# Designing a minibinder against ribosomal protein L11 methyltransferase

The surface this binder covers has two parts: a helical face rich in leucine and methionine, and an exposed β-strand edge beside it. They belong to the 50S ribosomal protein L11 methyltransferase from Lactobacillales, shown here as what may be a single domain. All structures and effects on binding below come from a prediction model, and none from the laboratory.

Target sequence: HPLRVSRFLTIVPKWEHYTPQQPDELVLTLDPGMAFGTDTHPTTQLMLSLLESLVRGGETMIDVGTGSGILAIAAERLGVSQILATDVDEIAVKNAQANIALNPVSHITVKA

Starting binder, 89 residues: MKILSVELEGNEDGIRRVLIAVDGNSLIVNPIIVKDGIIYLYEFEFENIDDLPPKAKEVLEKIIEKYDNEVNEEEIKKLAVEFVKLLLQ

In silico complex, binder last:
Amino acid sequence: HPLRVSRFLTIVPKWEHYTPQQPDELVLTLDPGMAFGTDTHPTTQLMLSLLESLVRGGETMIDVGTGSGILAIAAERLGVSQILATDVDEIAVKNAQANIALNPVSHITVKA
Amino acid sequence: MKILSVELEGNEDGIRRVLIAVDGNSLIVNPIIVKDGIIYLYEFEFENIDDLPPKAKEVLEKIIEKYDNEVNEEEIKKLAVEFVKLLLQ
């Protein structure tokens, strides 16, 4: 089911129907795959909140060890202008690319 | 699981946020570093806190002690910066 992380950020699995509760709500759509529990882990939720408090818009970001790509996706939605998302695990790279395709984002480069 | 979240103002090392999660003997540390307009997200994982360099473990223990005793926020911030610098070496 959907997980509201903050006032602005909500994580939604791609199979779920979700209607935003506010006009400025940012929905992060993810493929639940084997990694969904990791994306909803308390540390991930807190990292999303910390990122929300830091981003002002226009920054460049490097996400080392991107995993599912969730932090990179959130960063672009929050206004970061260009993101390099890296992971040494080939499975993580494919997962990040698939999740990026589920969201209205276009400035993320995923690299092994 | 114990989670510490430290928010910092500007410093010469660019460390702006530090998330420290301790679960039993394991540790995850997620610093957010900002330098020259670039945001860096890192994740350090240790399956056992004893795997930390000895000095970093000593600093972590001080952070946890001061956090649990609700001690001066400024000292926790200083220790968090020191901790991240030791991990980046």

At the start, the binder's sheet lies across the target's Leu46, Met47, Leu50 and Leu54, while its fourth strand pairs with the target's Thr60 to Val64. Mutations always refer to the binder. Each trial alters the parent, meaning the best design so far, and is compared with it.

## The helical face and its rim

Trial 1 makes S5D/R17H, and predicted binding is improved. On the binder's second strand, Arg17 touches the target's Leu50 and Leu54 and hydrogen bonds to Ser53; the shorter His17 keeps only Leu50. Asp5, on the first strand, has no steady contact. Elsewhere some contacts disappear, but the binder's Leu19, Ile39 and Leu41 pick up the target's Leu50, Leu54 and Leu51, respectively. Better hydrophobic seating may outweigh the lost hydrogen bonds, though neither mutation can be credited alone. This design becomes the parent.

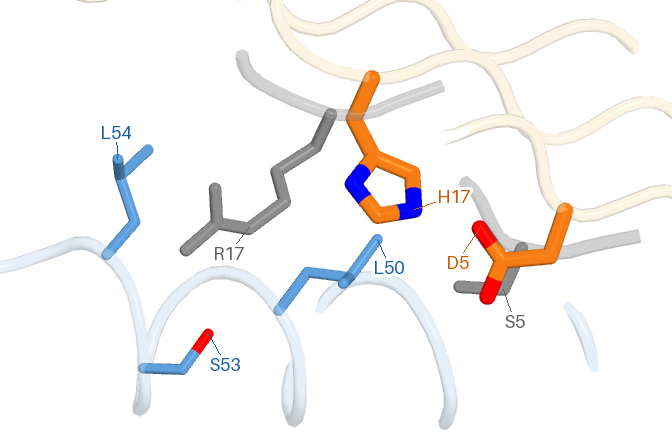
R17H and S5D near the target's Leu50, Ser53 and Leu54, with old side chains in gray, new ones in orange and target residues in blue. These views use one predicted model apiece and draw its polar contacts as dashes; the description keeps to bonds found in a majority of the models.

With M1Q/N30Q/I39K in trial 2, the modelled interaction gets weaker. Gln1 gives up the hold that the binder's first residue has on the target's His41, while Gln30 still meets Met47. On the fourth strand, Lys39 forms a salt bridge to the target's Glu59 and a hydrogen bond to the Leu54 backbone, but the binder's Leu41 loses the target's Met61. The new polar bonds may not repay that lost packing, and the parent stays.

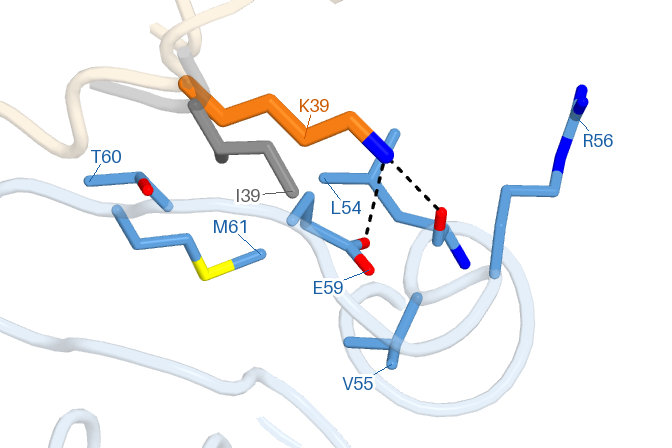
I39K beside the target's Leu54, Glu59 and Met61.

## The paired strand

Trial 3, R16F/E43F, leaves predicted binding essentially unchanged. Phe16 rests on the target's Leu54, which the binder's Arg16 only grazes, and Phe43 gains a backbone hydrogen bond to the target's Val64. These additions at the margins seem to be worth little, and neither is kept.

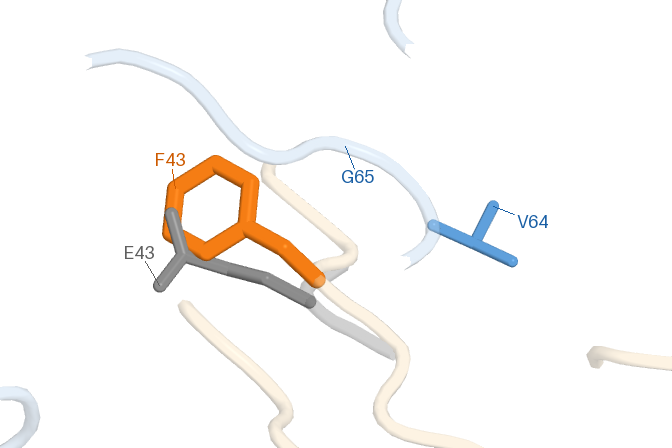
E43F next to the target's Val64 and Gly65.

The combination in trial 4, L41V/E43T/A80M, is expected to help. The binder's Val41 trades the target's Leu51 and Leu71 for Met47 and Asp63, retaining Met61 and the backbone pairing. The binder's Thr43 adds a backbone bond to the target's Val64, as Phe43 does without evident benefit. Met80, in a binder helix, has no steady target contact, like the alanine before it. Valine and threonine branch at the β-carbon and favor strands, so they may steady the paired edge, but their effects are not separated. All three mutations pass into the new parent.

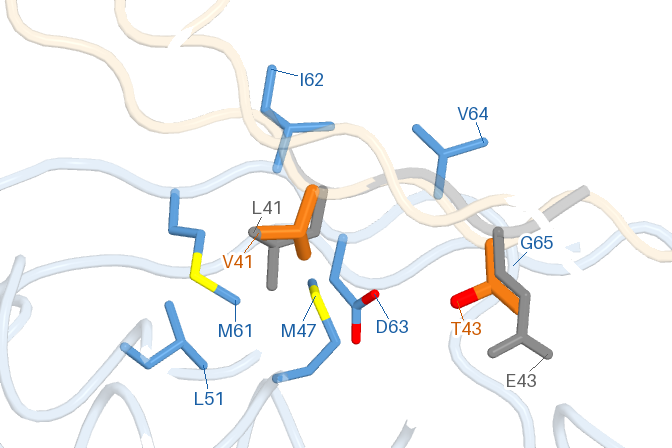
L41V and E43T among the target's Met47, Leu51, Met61, Asp63 and Val64.

Trial 5 introduces Y40F/E45R, with no appreciable change in predicted binding. Phe40 lies against the target's Ile62 just as the binder's Tyr40 does, suggesting that the hydroxyl is dispensable. Arg45, farther along the strand, merely brushes the target's Thr38. The parent is retained.

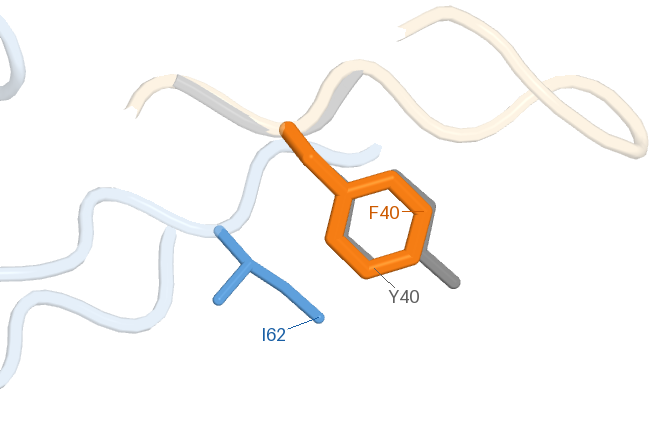
Y40F against the target's Ile62.

After L4I/D23E/E45R in trial 6, the modelled interaction is about the same. Binder position 4 has no steady contact with either side chain, and Glu23 and Arg45 only skim the target's His41 and Thr38. The binder's Val41 slips off the target's Asp63 at no apparent cost. These peripheral mutations are set aside.

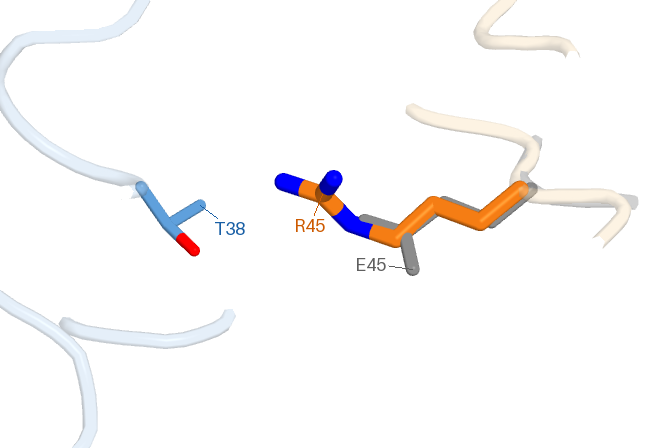
E45R near the target's Thr38.

## Where the sheet meets the helix

Trial 7 tests L19N/I32V/V41L, and predicted binding is weaker. The binder's Leu19, on the second strand, spans the target's Leu46, Met47 and Leu50; polar Asn19 abandons these for the target's Thr43. Val32 preserves the isoleucine's contacts, and the binder's Leu41 returns to the target's Leu51 and Leu71. The binder's Ile3 and Val34 also lose their partners. Uncovering the hydrophobic helix is a plausible cause, and the parent stands.

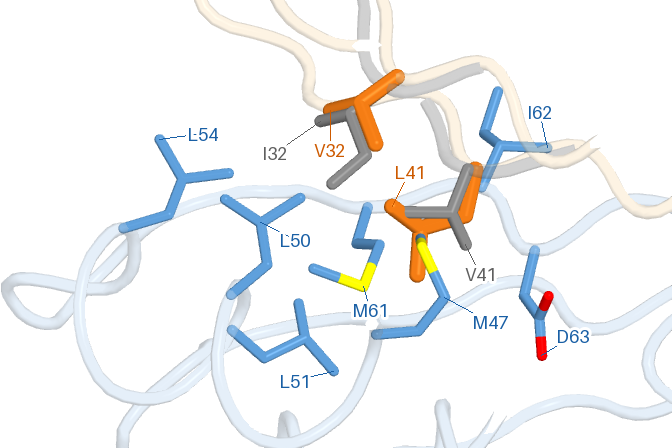
V41L and I32V with the target's Met47, Leu50, Leu51 and Met61.

The H17N/L19M/V41L design of trial 8 is less likely to bind, by the model, and is dropped. Asn17 still touches the target's Leu50, but Met19 exchanges that residue for the target's Thr43, and the binder's Val34 leaves the target's Leu54. Leucine at binder position 41 again reaches the target's Leu51 and Leu71 in place of Met47 and Asp63. Methionine is hydrophobic too, so shape may matter here as well as polarity.

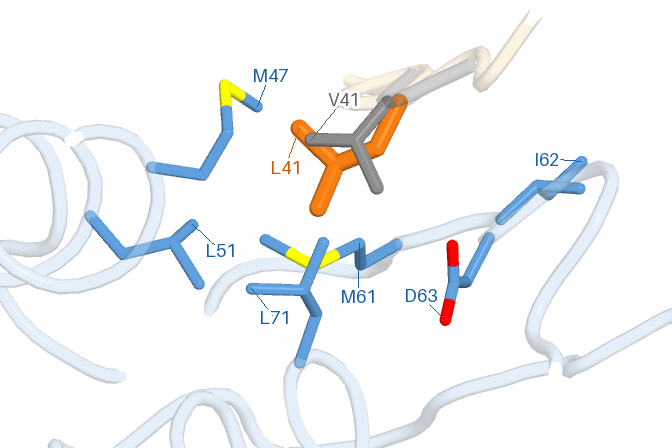
V41L among the target's Met47, Leu51, Met61 and Leu71.

In trial 9, V34I/I39R/V41A is expected to hurt. Ile34 loses the valine's contact with the target's Leu54 despite being larger. Arg39 forms a salt bridge to the target's Glu59 and bonds to the Leu54 backbone, but sheds the isoleucine's packing, while Ala41 keeps only its backbone bonds. The strands still pair, which suggests that they also need nonpolar side chains to fill the space alongside. The parent is unchanged.

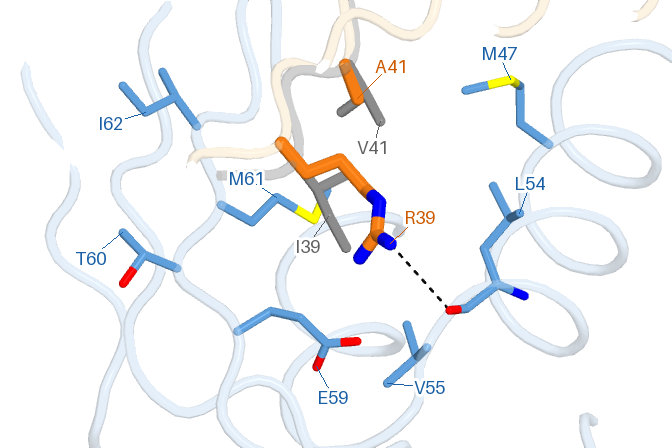
I39R and V41A near the target's Met47, Leu54, Glu59 and Met61.

Predicted binding is reduced by R16S/L19Q in trial 10, so neither mutation is kept. Ser16 removes only a glancing contact with the target's Leu54. Gln19 retains the target's Leu46 and Met47 but shifts from Leu50 to Thr43, and the binder's Val41 loses the target's Met47 and Asp63. An amide probably suits this patch poorly, since burial costs it hydrogen bonds to water.

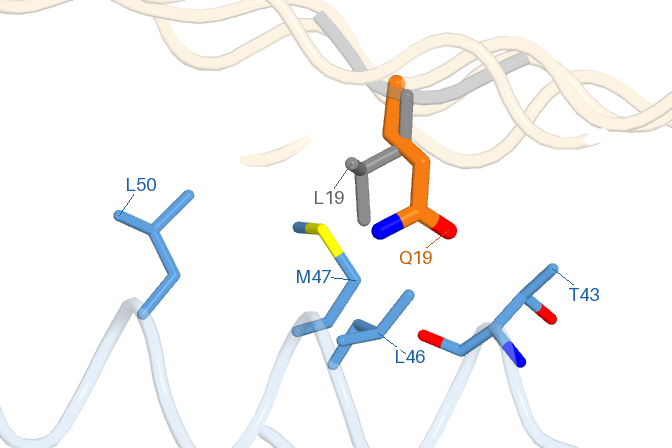
L19Q over the target's Thr43, Leu46, Met47 and Leu50.

## Side chains along the strand edge

Trial 11 brings I28T/V41E, and the modelled interaction gets weaker. On the third strand, Thr28 loses the isoleucine's contact with the target's His41. The binder's Glu41 touches the target's Met47 and Leu71 but leaves Met61, and its negative charge lies close to the target's Asp63. Repulsion in a largely nonpolar setting likely contributes. The parent remains.

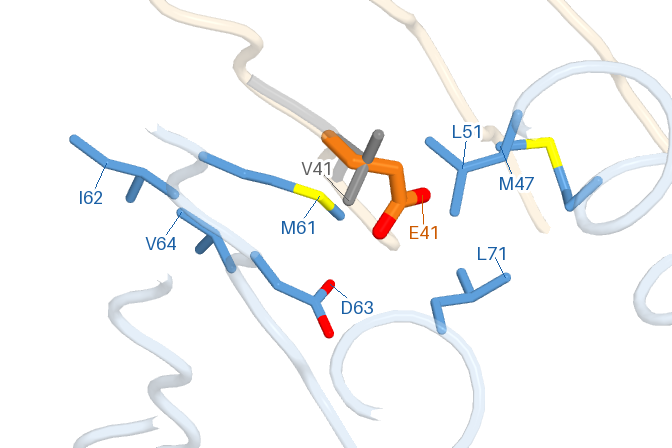
V41E beside the target's Met47, Met61, Asp63 and Leu71.

For H17N/I39Q in trial 12, predicted binding is weaker. Asn17 stays on the target's Leu50. Gln39 keeps the backbone pairing and the target's Met61 but lets go of Leu54 and Glu59. The binder's Leu19, Val34 and Val41 each lose contact with part of the target helix, hinting that Ile39 helps seat the whole sheet, although Asn17 may share the responsibility. Both mutations are discarded.

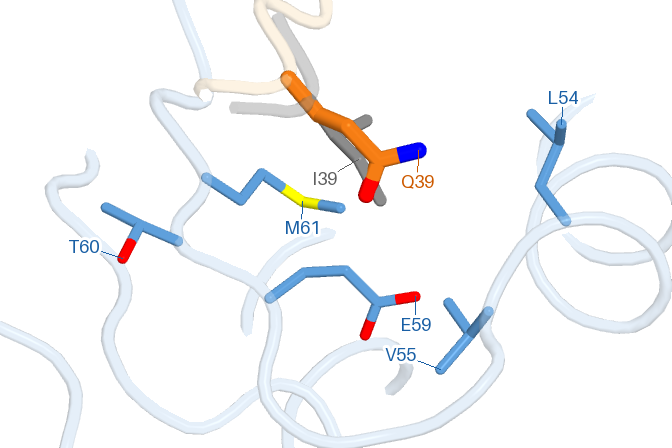
I39Q near the target's Leu54, Glu59 and Met61.

Trial 13 combines I3V/Y40G/T43L, which is expected to hurt. The shorter Val3 hardly reaches the target's Leu46. Gly40 all but loses the target's Ile62, and the binder's Ile38 comes off it too. Leu43 adds contact with the target's Gly65, apparently too little to compensate. Glycine's flexibility may also loosen the strand. The parent carries on.

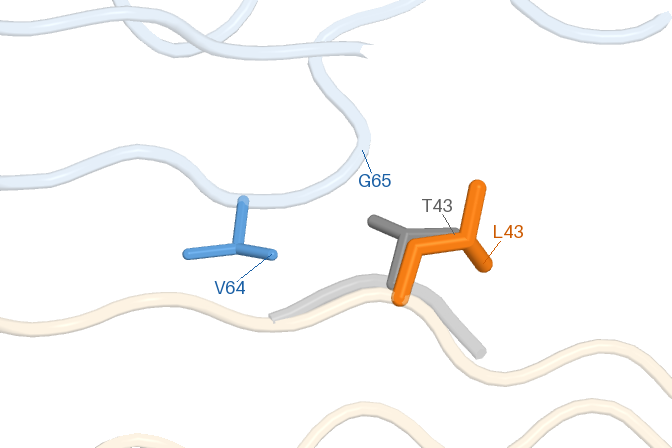
T43L alongside the target's Val64 and Gly65.

With L19V/I39K/V41H in trial 14, the design is far less likely to bind, by the model. Val19 falls short of the target's Leu50. Lys39 makes a salt bridge to the target's Glu59 but leaves Leu54 and Met61, and the binder's His41 touches the target's Met61 without Met47 or Asp63. The backbone bonds survive, so the large drop probably reflects poorer packing at several central positions together. Nothing is carried forward.

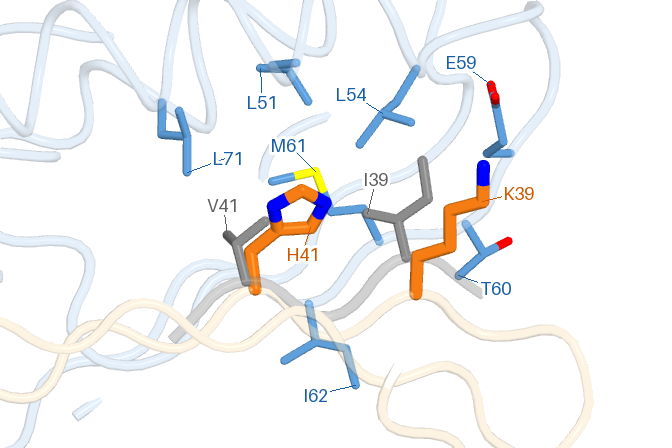
V41H and I39K with the target's Leu54, Glu59 and Met61.

Trial 15 makes R16Q/L19A/V41P, and predicted binding is reduced. Gln16 has no steady contact, and little Ala19 only grazes the target's Leu46, leaving Met47 and Leu50. Proline has no backbone NH to donate, and the binder's Pro41 loses the hydrogen bond to the target's Ile62 while keeping the one to Val64. Both the helix packing and the strand pairing appear to suffer, and the parent stays.

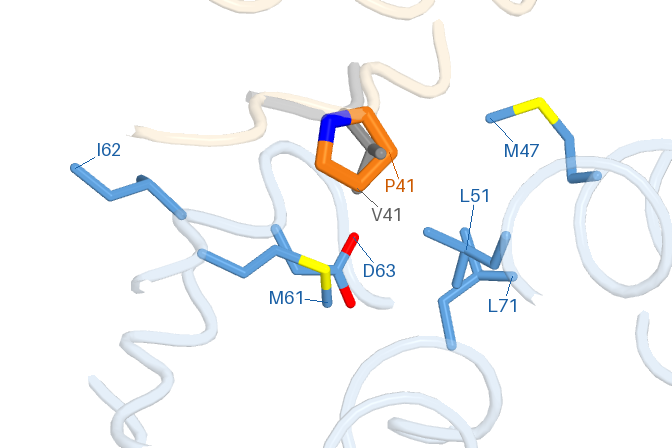
V41P near the target's Met61, Ile62 and Asp63.

## Around the start of the target helix

The modelled interaction weakens with M1I/A21H in trial 16. The binder's Met1 lies on the target's His41 and Pro42, whereas Ile1 holds neither. His21, on the second strand, reaches the target's His41 instead, but the binder's Val41 loses the target's Met47 and Asp63. The bulky ring may nudge the sheet, or the methionine may be missed; the trial cannot tell which. Neither mutation is adopted.

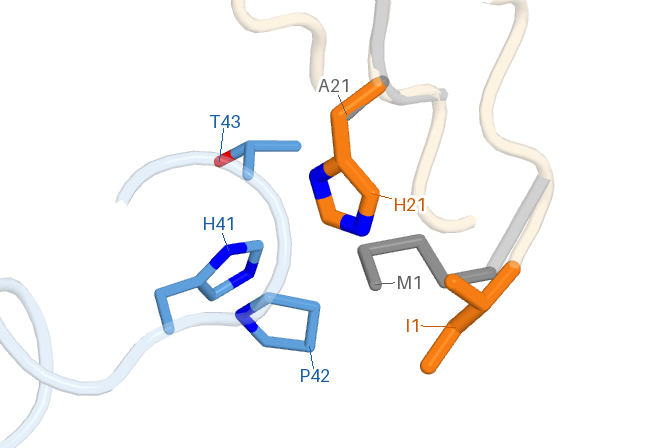
A21H and M1I by the target's His41, Pro42 and Thr43.

Trial 17, V22I/I39P/V41L, leaves predicted binding about level. The binder, however, docks differently. Pro39 loses the backbone bonds to the target's Thr60 and Ile62 and sits on Thr43 and Leu46, while the binder's Leu41 moves to the target's Leu50. Ile22 has no steady contact. This outcome describes another interface, so it does not show that the paired strand tolerates proline. The parent is kept.

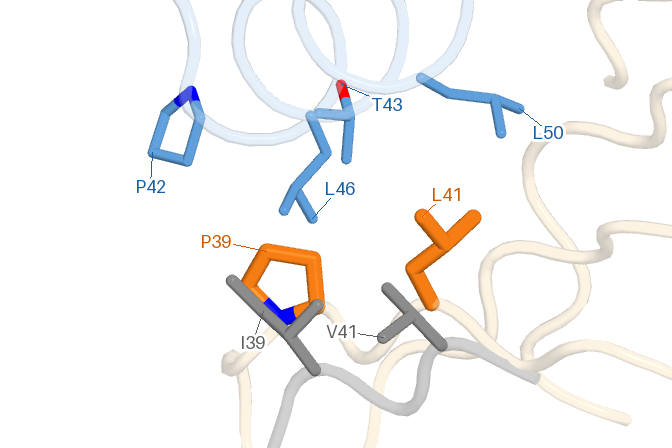
I39P and V41L near the target's Pro42, Thr43, Leu46 and Leu50, with the old binder laid onto the new pose.

Under L19R/Y42F in trial 18, predicted binding is much weaker. Phe42 keeps the tyrosine's contact with the target's Val64. Arg19 touches the target's Leu46 and bonds to its backbone but gives up Met47 and Leu50, and the binder's Val41 loses the target's Met47 and Asp63. A charge on the hydrophobic helix face is the likelier cause, given how conservative Y42F is. The design is dropped.

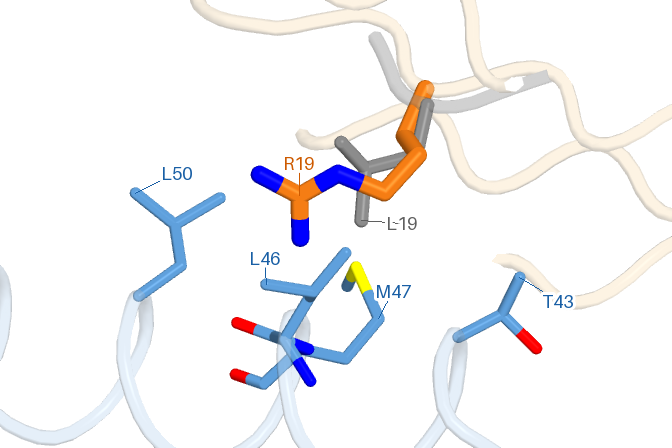
L19R against the target's Thr43, Leu46, Met47 and Leu50.

Trial 19 tries Y40N/T43W and is expected to hurt. Asn40 still touches the target's Ile62, and Trp43 keeps the backbone bond to the target's Val64 while adding contact with Thr38. The contacts do not explain the decline, though asparagine favors strands less than tyrosine does. The parent stands.

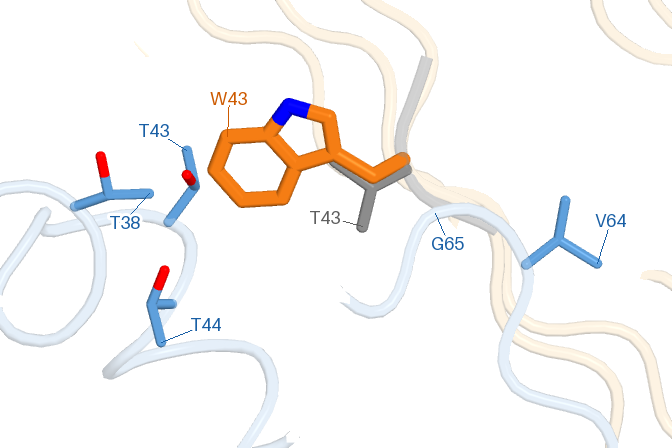
T43W among the target's Thr38, Val64 and Gly65.

## What the target wants from a binder

The best design overall comes from trial 4 and carries S5D/R17H/L41V/E43T/A80M. Its predicted binding is stronger than the starting binder's, and its interface is modelled with confidence.

Final binder: MKILDVELEGNEDGIRHVLIAVDGNSLIVNPIIVKDGIIYVYTFEFENIDDLPPKAKEVLEKIIEKYDNEVNEEEIKKLMVEFVKLLLQ

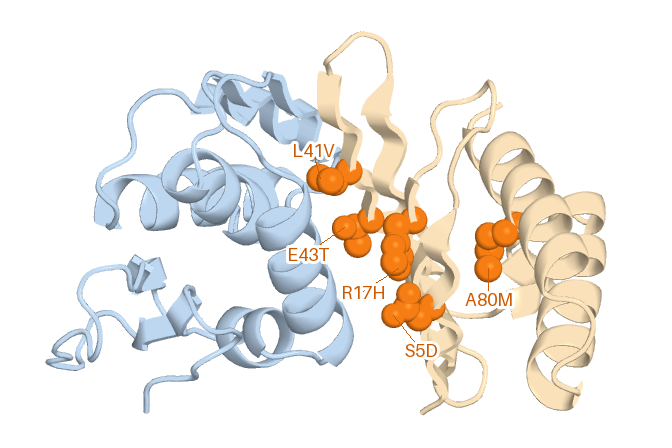
The whole final complex, with the target in pale blue, the binder in pale orange and side chains that differ from the start as orange spheres.

The predictions favor a binder that pairs with the target's strand while covering the neighboring helix with nonpolar side chains. Binder positions 39, 41 and 43 supply backbone bonds to the target's Thr60, Ile62 and Val64. The preferred set is β-branched: isoleucine at 39 for the target's Leu54 and Met61, valine at 41 for Met47 and Met61, and threonine at 43. Aromatic rings at binder positions 40 and 42 cover the target's Ile62 and Val64.

Over the helix, the predictions favor leucine at binder position 19, spanning the target's Leu46, Met47 and Leu50. Every design replacing it fares worse, although always with other mutations present. The binder's Met1, Ile3, His17, Ile28, Ile32 and Val34 complete the cover, from the target's His41 to Leu54.

The predictions argue against polar, charged or undersized side chains at binder positions 19, 39 and 41, including an acid near the target's Asp63 or a salt bridge to Glu59 bought at the expense of packing. Glycine and proline in the pairing strand are best avoided if this pose is to be held, and extra contacts at the rim offer little predicted gain.